The target was a DUF2703 domain-containing protein.

Target sequence: MKVRFFYSEDCPSHDEALERLRKVMGEEGIRDEIEVVRVDSSEDAEKLKFIGSPTLLINGRDIDPPTNPYYALTCRAYRLEDGRISPLPSETMIRKAIRKAAAEGS

Starting nanobody, numbered sequentially like the target: QVQLVESGGGLVQAGGSLRLSCAASGITSSRFGAAWYRQDPGKQRALVARIFSDGSTYYDDSVKGRFTISRDNAKNTVHLQMNSLKPEDTAVYYCNAAFSGDDDYYWGQGTQVTVSS

Co-folded model of the target and the binder:
Amino acid sequence: MKVRFFYSEDCPSHDEALERLRKVMGEEGIRDEIEVVRVDSSEDAEKLKFIGSPTLLINGRDIDPPTNPYYALTCRAYRLEDGRISPLPSETMIRKAIRKAAAEGS
Amino acid sequence: QVQLVESGGGLVQAGGSLRLSCAASGITSSRFGAAWYRQDPGKQRALVARIFSDGSTYYDDSVKGRFTISRDNAKNTVHLQMNSLKPEDTAVYYCNAAFSGDDDYYWGQGTQVTVSS
């Protein structure tokens, strides 16, 4: 599976989010490499369709797809399963996306 | 609704074998990925083996060479052949599966495996 991680240096959560992604991938038996991409400018955010830091794509799909995407160099909020808002995706959210991708294949 | 039913658990002496089965019903697609997890008391479920929809497999290092995961897409069943069983293999084993075109993933009820010395 293809795993891509996009972040902005201006948003403090990205190191923890990347560690969480690596942990869950290991627990789920995923050995694929993570493509880590730093987004440095609003121009890059537009070109990459970046909706905020951090962004996790699995097989080209966002783990928490927006209904109305705006491409900007900004910090992202995730709606967790219990209704809380977090700057980080939960392990449950990441795990669900990985398991779905494992079923779908190419 | 999708249901997974595990079977084949039980009590076995160390060095023995068991074959776990997981049968899926209520599905709309036979393309799926599946896995076996184990749960020890007071711990989170841990991945034991996975079979991807493309047929590739993964095993936890503690079971490599002893356990084999397999799948019958026509029957929508998954098996875990457990050979050379050890007391530390004692746990509740859960089947987990996700099906193409379905946004959810599913768990079975679990089957107890007990390995006596």

All structures and binding outcomes here came from a structure prediction model, and none was measured experimentally.

## Candidate 1: G33V

G33V ranked lower than its parent, the starting nanobody. In CDR1, G33 had just grazed target A102 and A103, and with valine the model found no reliable binding position. A branched side chain may have been too bulky this close to the target helix.

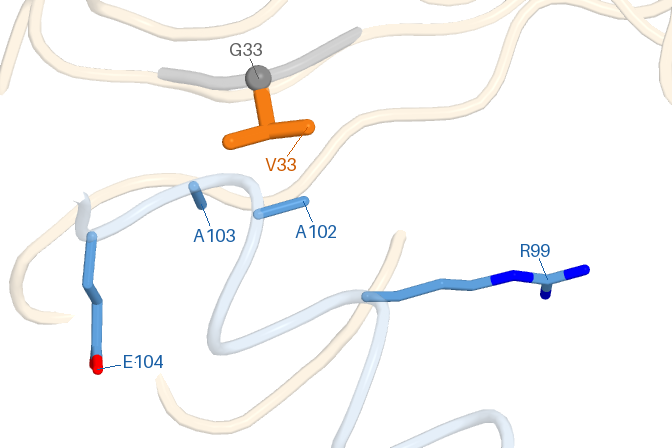
G33V overlaid on the parent's pose near target R99 and A102–E104, with the old side chain gray, the new one orange and target residues blue. Dashes in these pictures mark polar contacts in a single prediction; the discussion ignores those that don't recur across predictions.

## Candidate 2: D103A

D103A was computed to be unfavorable. The CDR3 aspartate had formed a salt bridge with target K100. Alanine has no charge to offer that lysine, which may explain why the complex became uncertain.

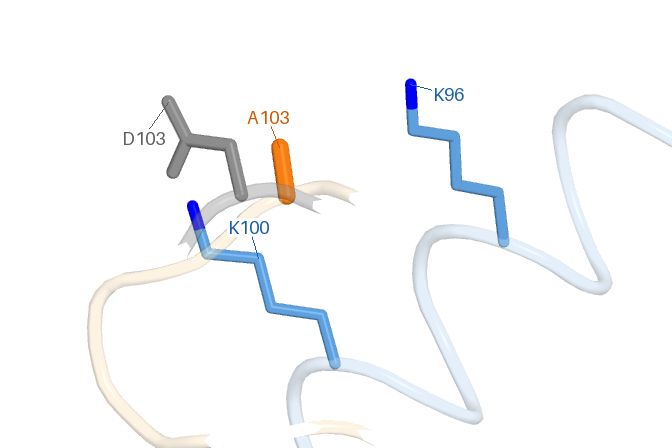
D103A superimposed on the parent's pose, with target K96 and K100.

## Candidate 3: R31I

The CDR1 substitution R31I lowered the ranking. Binder R31 had hydrogen-bonded to the backbone of target E104, which an isoleucine side chain cannot do. That loss was a plausible cause, although the candidate could not be placed with confidence.

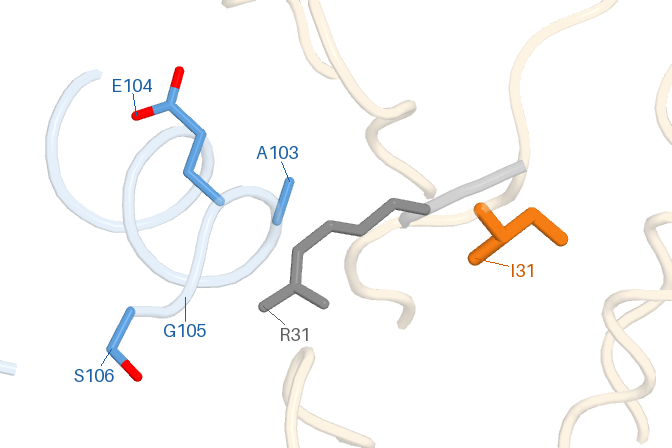
R31I laid onto the parent's pose beside target A103–S106.

## Candidate 4: D103E

D103E also ranked below the parent. Glutamate kept the charge that had paired with target K100, yet gave no dependable complex. Charge alone therefore seemed insufficient, and the shorter reach of aspartate may have mattered.

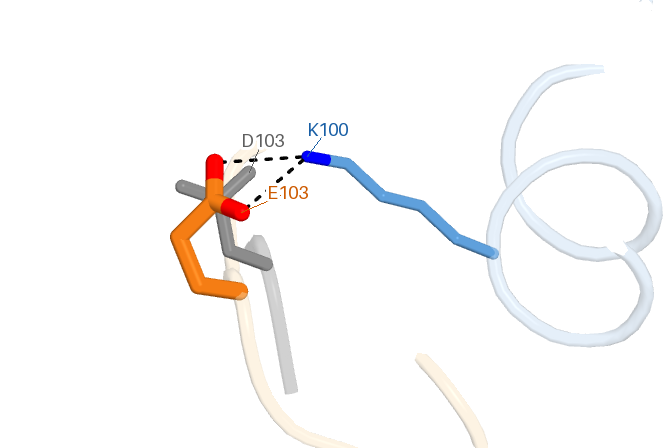
D103E with target K100.

## Candidate 5: D102G

The prediction for D102G, in CDR3, was unfavorable. D102 had only brushed target K100, so direct contact did little to explain the uncertain placement that followed. Glycine may have loosened the loop or removed useful negative charge near the lysine.

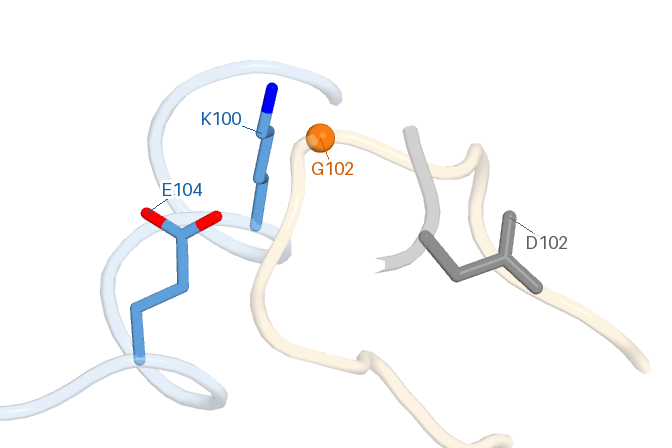
D102G on the parent's pose, near target K100 and E104.

## Candidate 6: Y58T+D103H+Y105W

Y58T+D103H+Y105W ranked lower. In the parent, Y58 of CDR2 lay against target G29 and R31, while in CDR3, D103 paired with target K100 and Y105 rested on target K96 and R99. No clear binding mode remained. Losing aspartate fitted the earlier results, but the three effects could not be separated.

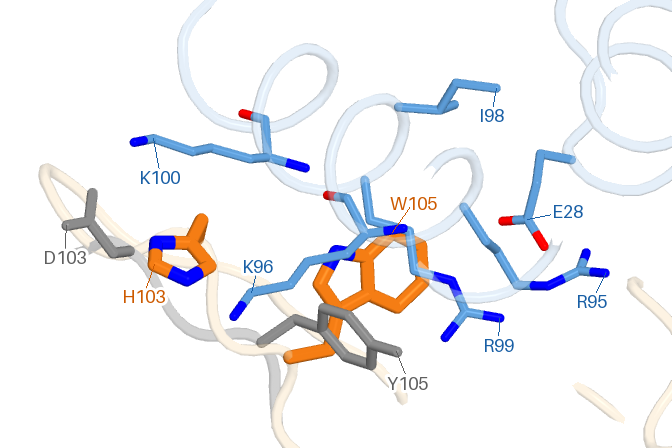
D103H and Y105W overlaid on the parent's pose, with target residues including E28, K96, R99 and K100.

## Candidate 7: R50H

R50H, in CDR2, was computed to be unfavorable. R50 had held target E28 through a salt bridge and a hydrogen bond to its backbone, despite the like charge of target R99 nearby. Histidine, shorter and mostly neutral, probably could not replace those interactions, and the model left the interface unresolved.

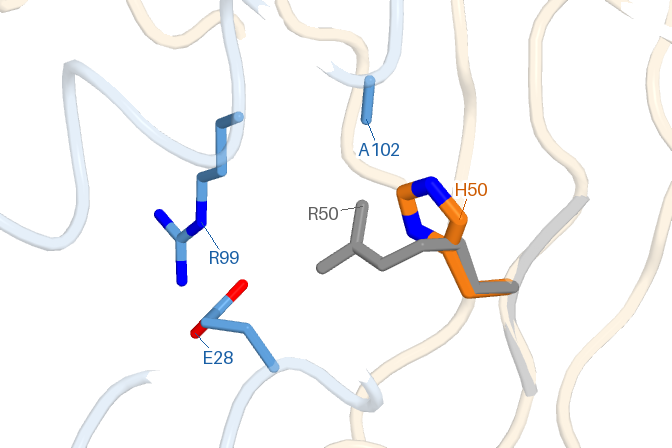
R50H superimposed on the parent's pose beside target E28, R99 and A102.

## Candidate 8: G33Y

G33Y ranked lower, leaving the starting nanobody as parent. As with valine, glycine's light contact with target A102 and A103 gave way to an unreliable complex. Both results suggested little room for a side chain here.

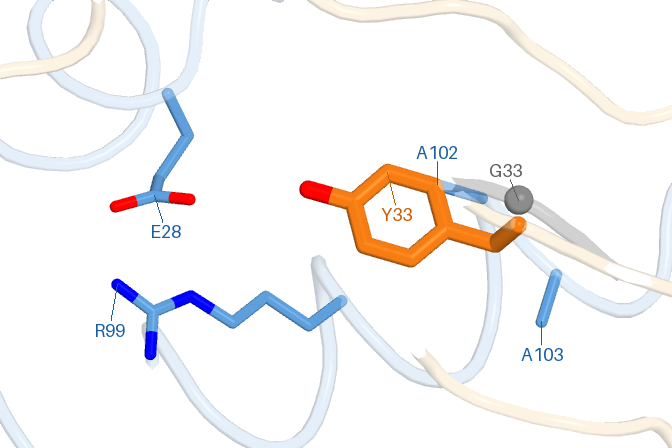
G33Y on the parent's pose, with target E28, R99, A102 and A103.

## Candidate 9: D54N

D54N ranked higher and became the parent. This CDR2 aspartate had made no lasting target contact, whereas asparagine lay against target G105 and hydrogen-bonded to its backbone. A neutral amide able to donate hydrogen bonds probably suited the target's C-terminal tail better than a negative charge did.

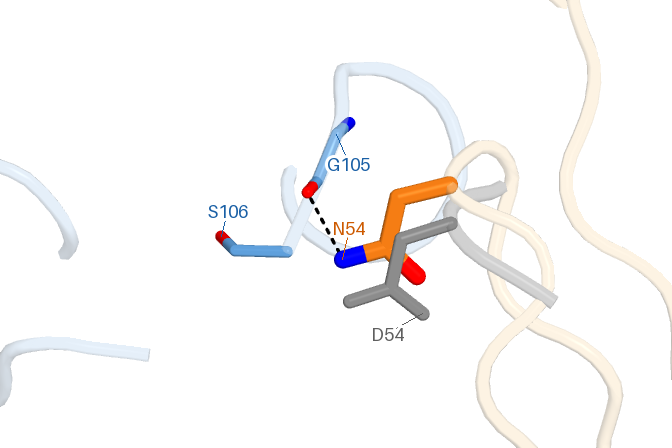
D54N with target G105 and S106.

## Candidate 10: A97M

A97M was computed to be favorable and was carried forward with D54N. Neither alanine nor methionine at this position, at the base of CDR3, touched the target consistently, although framework Y37 gained packing against target E28. The benefit may have been indirect, perhaps through better support of the nanobody's binding face.

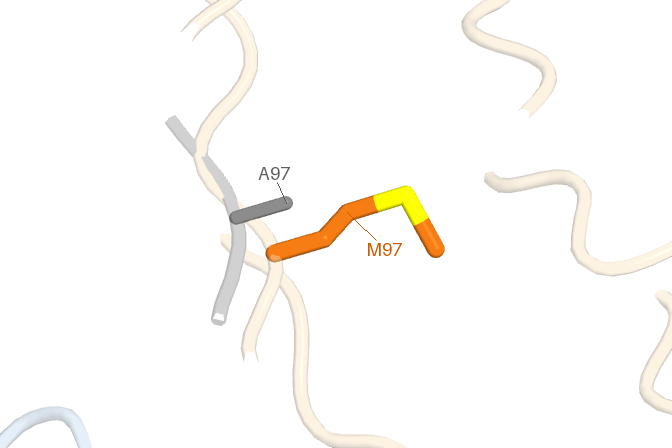
A97M, with no target residue close enough to be drawn.

## Candidate 11: F99M+S100R+D103E

F99M+S100R+D103E ranked far below the new parent. Within CDR3, the F99 backbone had hydrogen-bonded to target K100, S100 had skimmed target A103 and E104, and D103 by now only grazed target K96 and K100. The candidate had no trustworthy placement. D103E had been unfavorable alone, but its share of this larger drop was unknown.

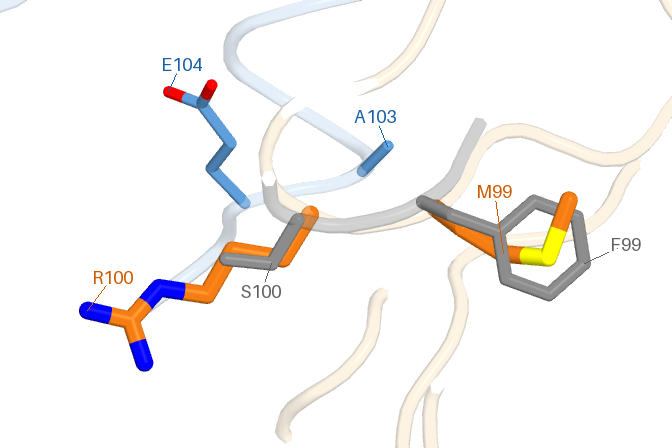
S100R and F99M with target A103 and E104.

## Candidate 12: G33L+F52L+Y105W

G33L+F52L+Y105W was computed to be strongly unfavorable. G33 had sat lightly against target A102 and A103, F52 of CDR2 had packed against target I30 and A102, and Y105 had covered target K96 and R99, hydrogen-bonding to the latter. Crowding at binder position 33 or 105, or lost aromatic packing at 52, could each have left the complex ill-defined.

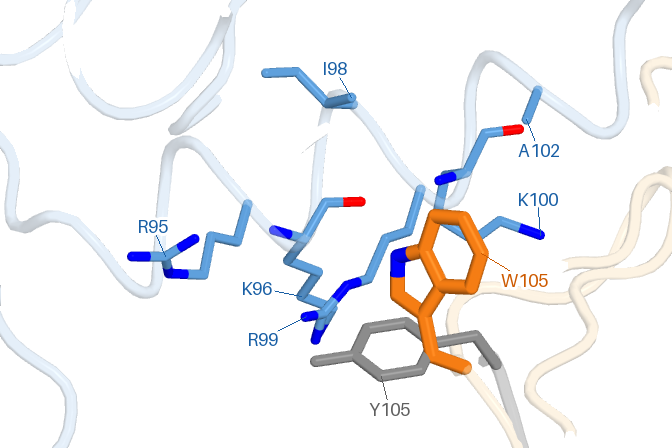
Y105W laid onto the parent's pose, with target residues including K96, R99 and K100.

## Candidate 13: D103W

D103W alone ranked far lower. Aspartate's contact with target K96 and K100 was marginal in this parent, yet tryptophan left no convincing binding mode. Such light contact did not explain so large a drop, though added bulk or lost longer-range attraction to the lysines might have contributed.

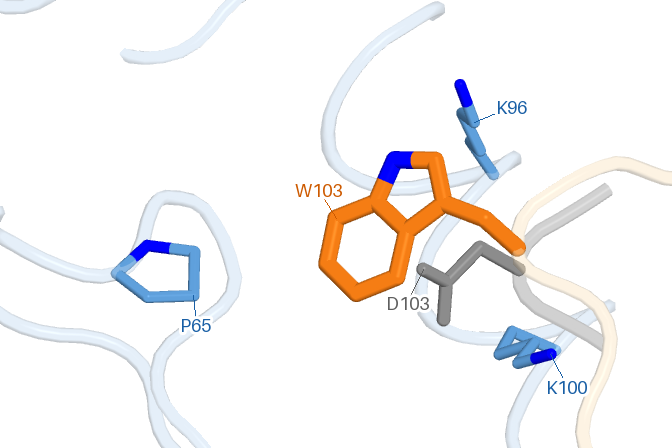
D103W with target P65, K96 and K100.

## Candidate 14: Y58R

Y58R ranked about level with the parent and was not kept. Tyrosine had leaned on target G29 and R31, whereas arginine only just reached G29. Elsewhere, the backbone of binder G101 gained a hydrogen bond to target E104. Either the changes offset each other or the tyrosine packing had contributed little.

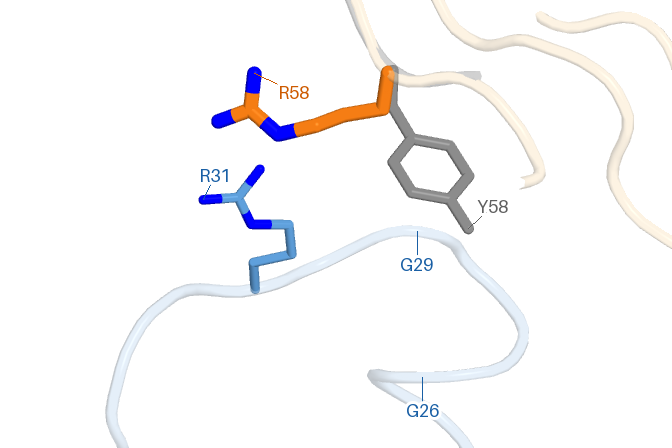
Y58R with target G26, G29 and R31.

## Candidate 15: G33K+F52S+D103L

The ranking fell steeply with G33K+F52S+D103L. These substitutions put a long side chain where glycine had grazed target A102 and A103, removed the ring lying on target I30 and A102, and took away the acid near target K96 and K100. The model could not settle on a complex, and no single cause was isolated.

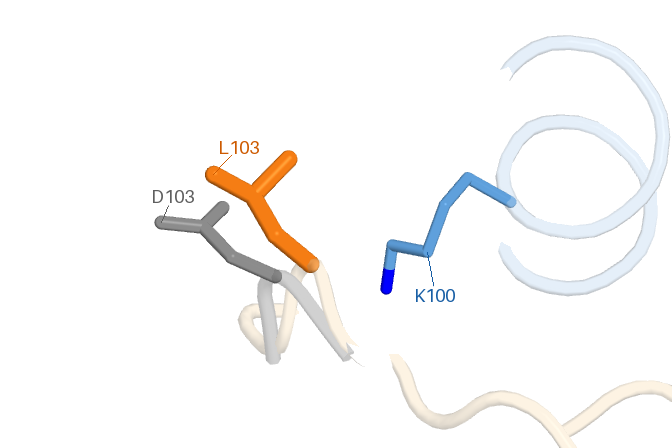
D103L overlaid on the parent's pose beside target K100.

## Candidate 16: S100Y

S100Y ranked higher and joined D54N and A97M in the parent. Serine had made only glancing contact with target A103 and E104, but tyrosine packed against E104. Binder R31 also gained a hydrogen bond to the backbone of target A103. The broad ring probably supplied contact surface that serine was too small to provide.

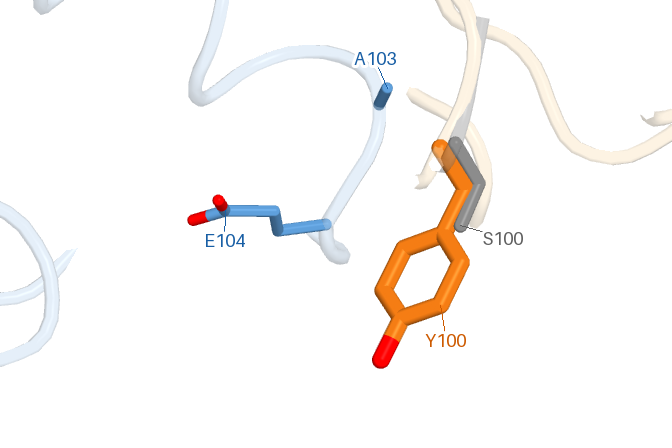
S100Y with target A103 and E104.

## Candidate 17: R31K+N54G+Y105L

R31K+N54G+Y105L was computed to be favorable, and all three substitutions were kept. Binder R31 had hydrogen-bonded to the backbone of target A103 and E104, while lysine merely brushed A103. N54 had packed against target G105 and S106, with a backbone-to-backbone hydrogen bond to G105, while glycine touched both only lightly. Nearby, binder S56 gained hydrogen bonding to the backbone of target S106.

L105 gave up tyrosine's hydrogen bond to target R99 but extended its packing from target K96 and R99 to include K100. Leucine may have suited the hydrocarbon stems of these basic residues, and glycine may have let CDR2 meet the tail differently. None was tested alone, so the gain belonged to the combination.

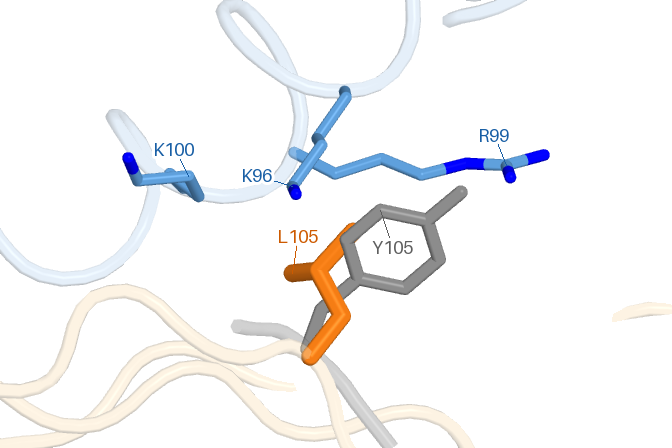
Y105L with target K96, R99 and K100.

## The resulting design

Candidate 17 was the best overall, carrying R31K+D54G+A97M+S100Y+Y105L relative to the starting nanobody. It ranked far higher than the start and had a confidently predicted interface.

Final sequence: QVQLVESGGGLVQAGGSLRLSCAASGITSSKFGAAWYRQDPGKQRALVARIFSGGSTYYDDSVKGRFTISRDNAKNTVHLQMNSLKPEDTAVYYCNMAFYGDDDLYWGQGTQVTVSS

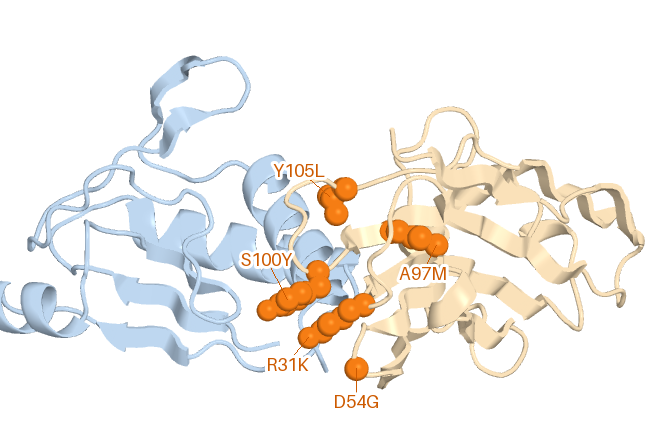
The whole final complex, with the target pale blue, the binder pale orange and side chains that differ from the start as orange spheres.

## What the predictions favored

The predictions favored complementary charges against the target's helices. Binder R50 paired with target E28, and binder D103 formed a salt bridge with target K100 in both the starting and final designs. Framework Y37 hydrogen-bonded to target E28 and R99, while L47 and W107 packed against E28 and R99 respectively, although these three were never varied.

Nonpolar and aromatic side chains supplied further packing: F52 against target I30, A102 and S106, and L105 along target K96, R99 and K100. Tyrosine at binder position 100 and methionine at 97 each raised the ranking, though neither was among the final design's main contacts. The target's C-terminal end offered backbone hydrogen bonds to the small polar binder residues S53 and S56, and the higher-ranked designs had neutral asparagine or glycine at binder position 54. Binder position 58 tolerated arginine.

The predictions argued against enlarging binder G33, replacing D103 even with glutamate, and making R50H, R31I or D102G. Replacements of F52, along with Y105W, appeared only in lower-ranked combinations, so the case against them was less certain.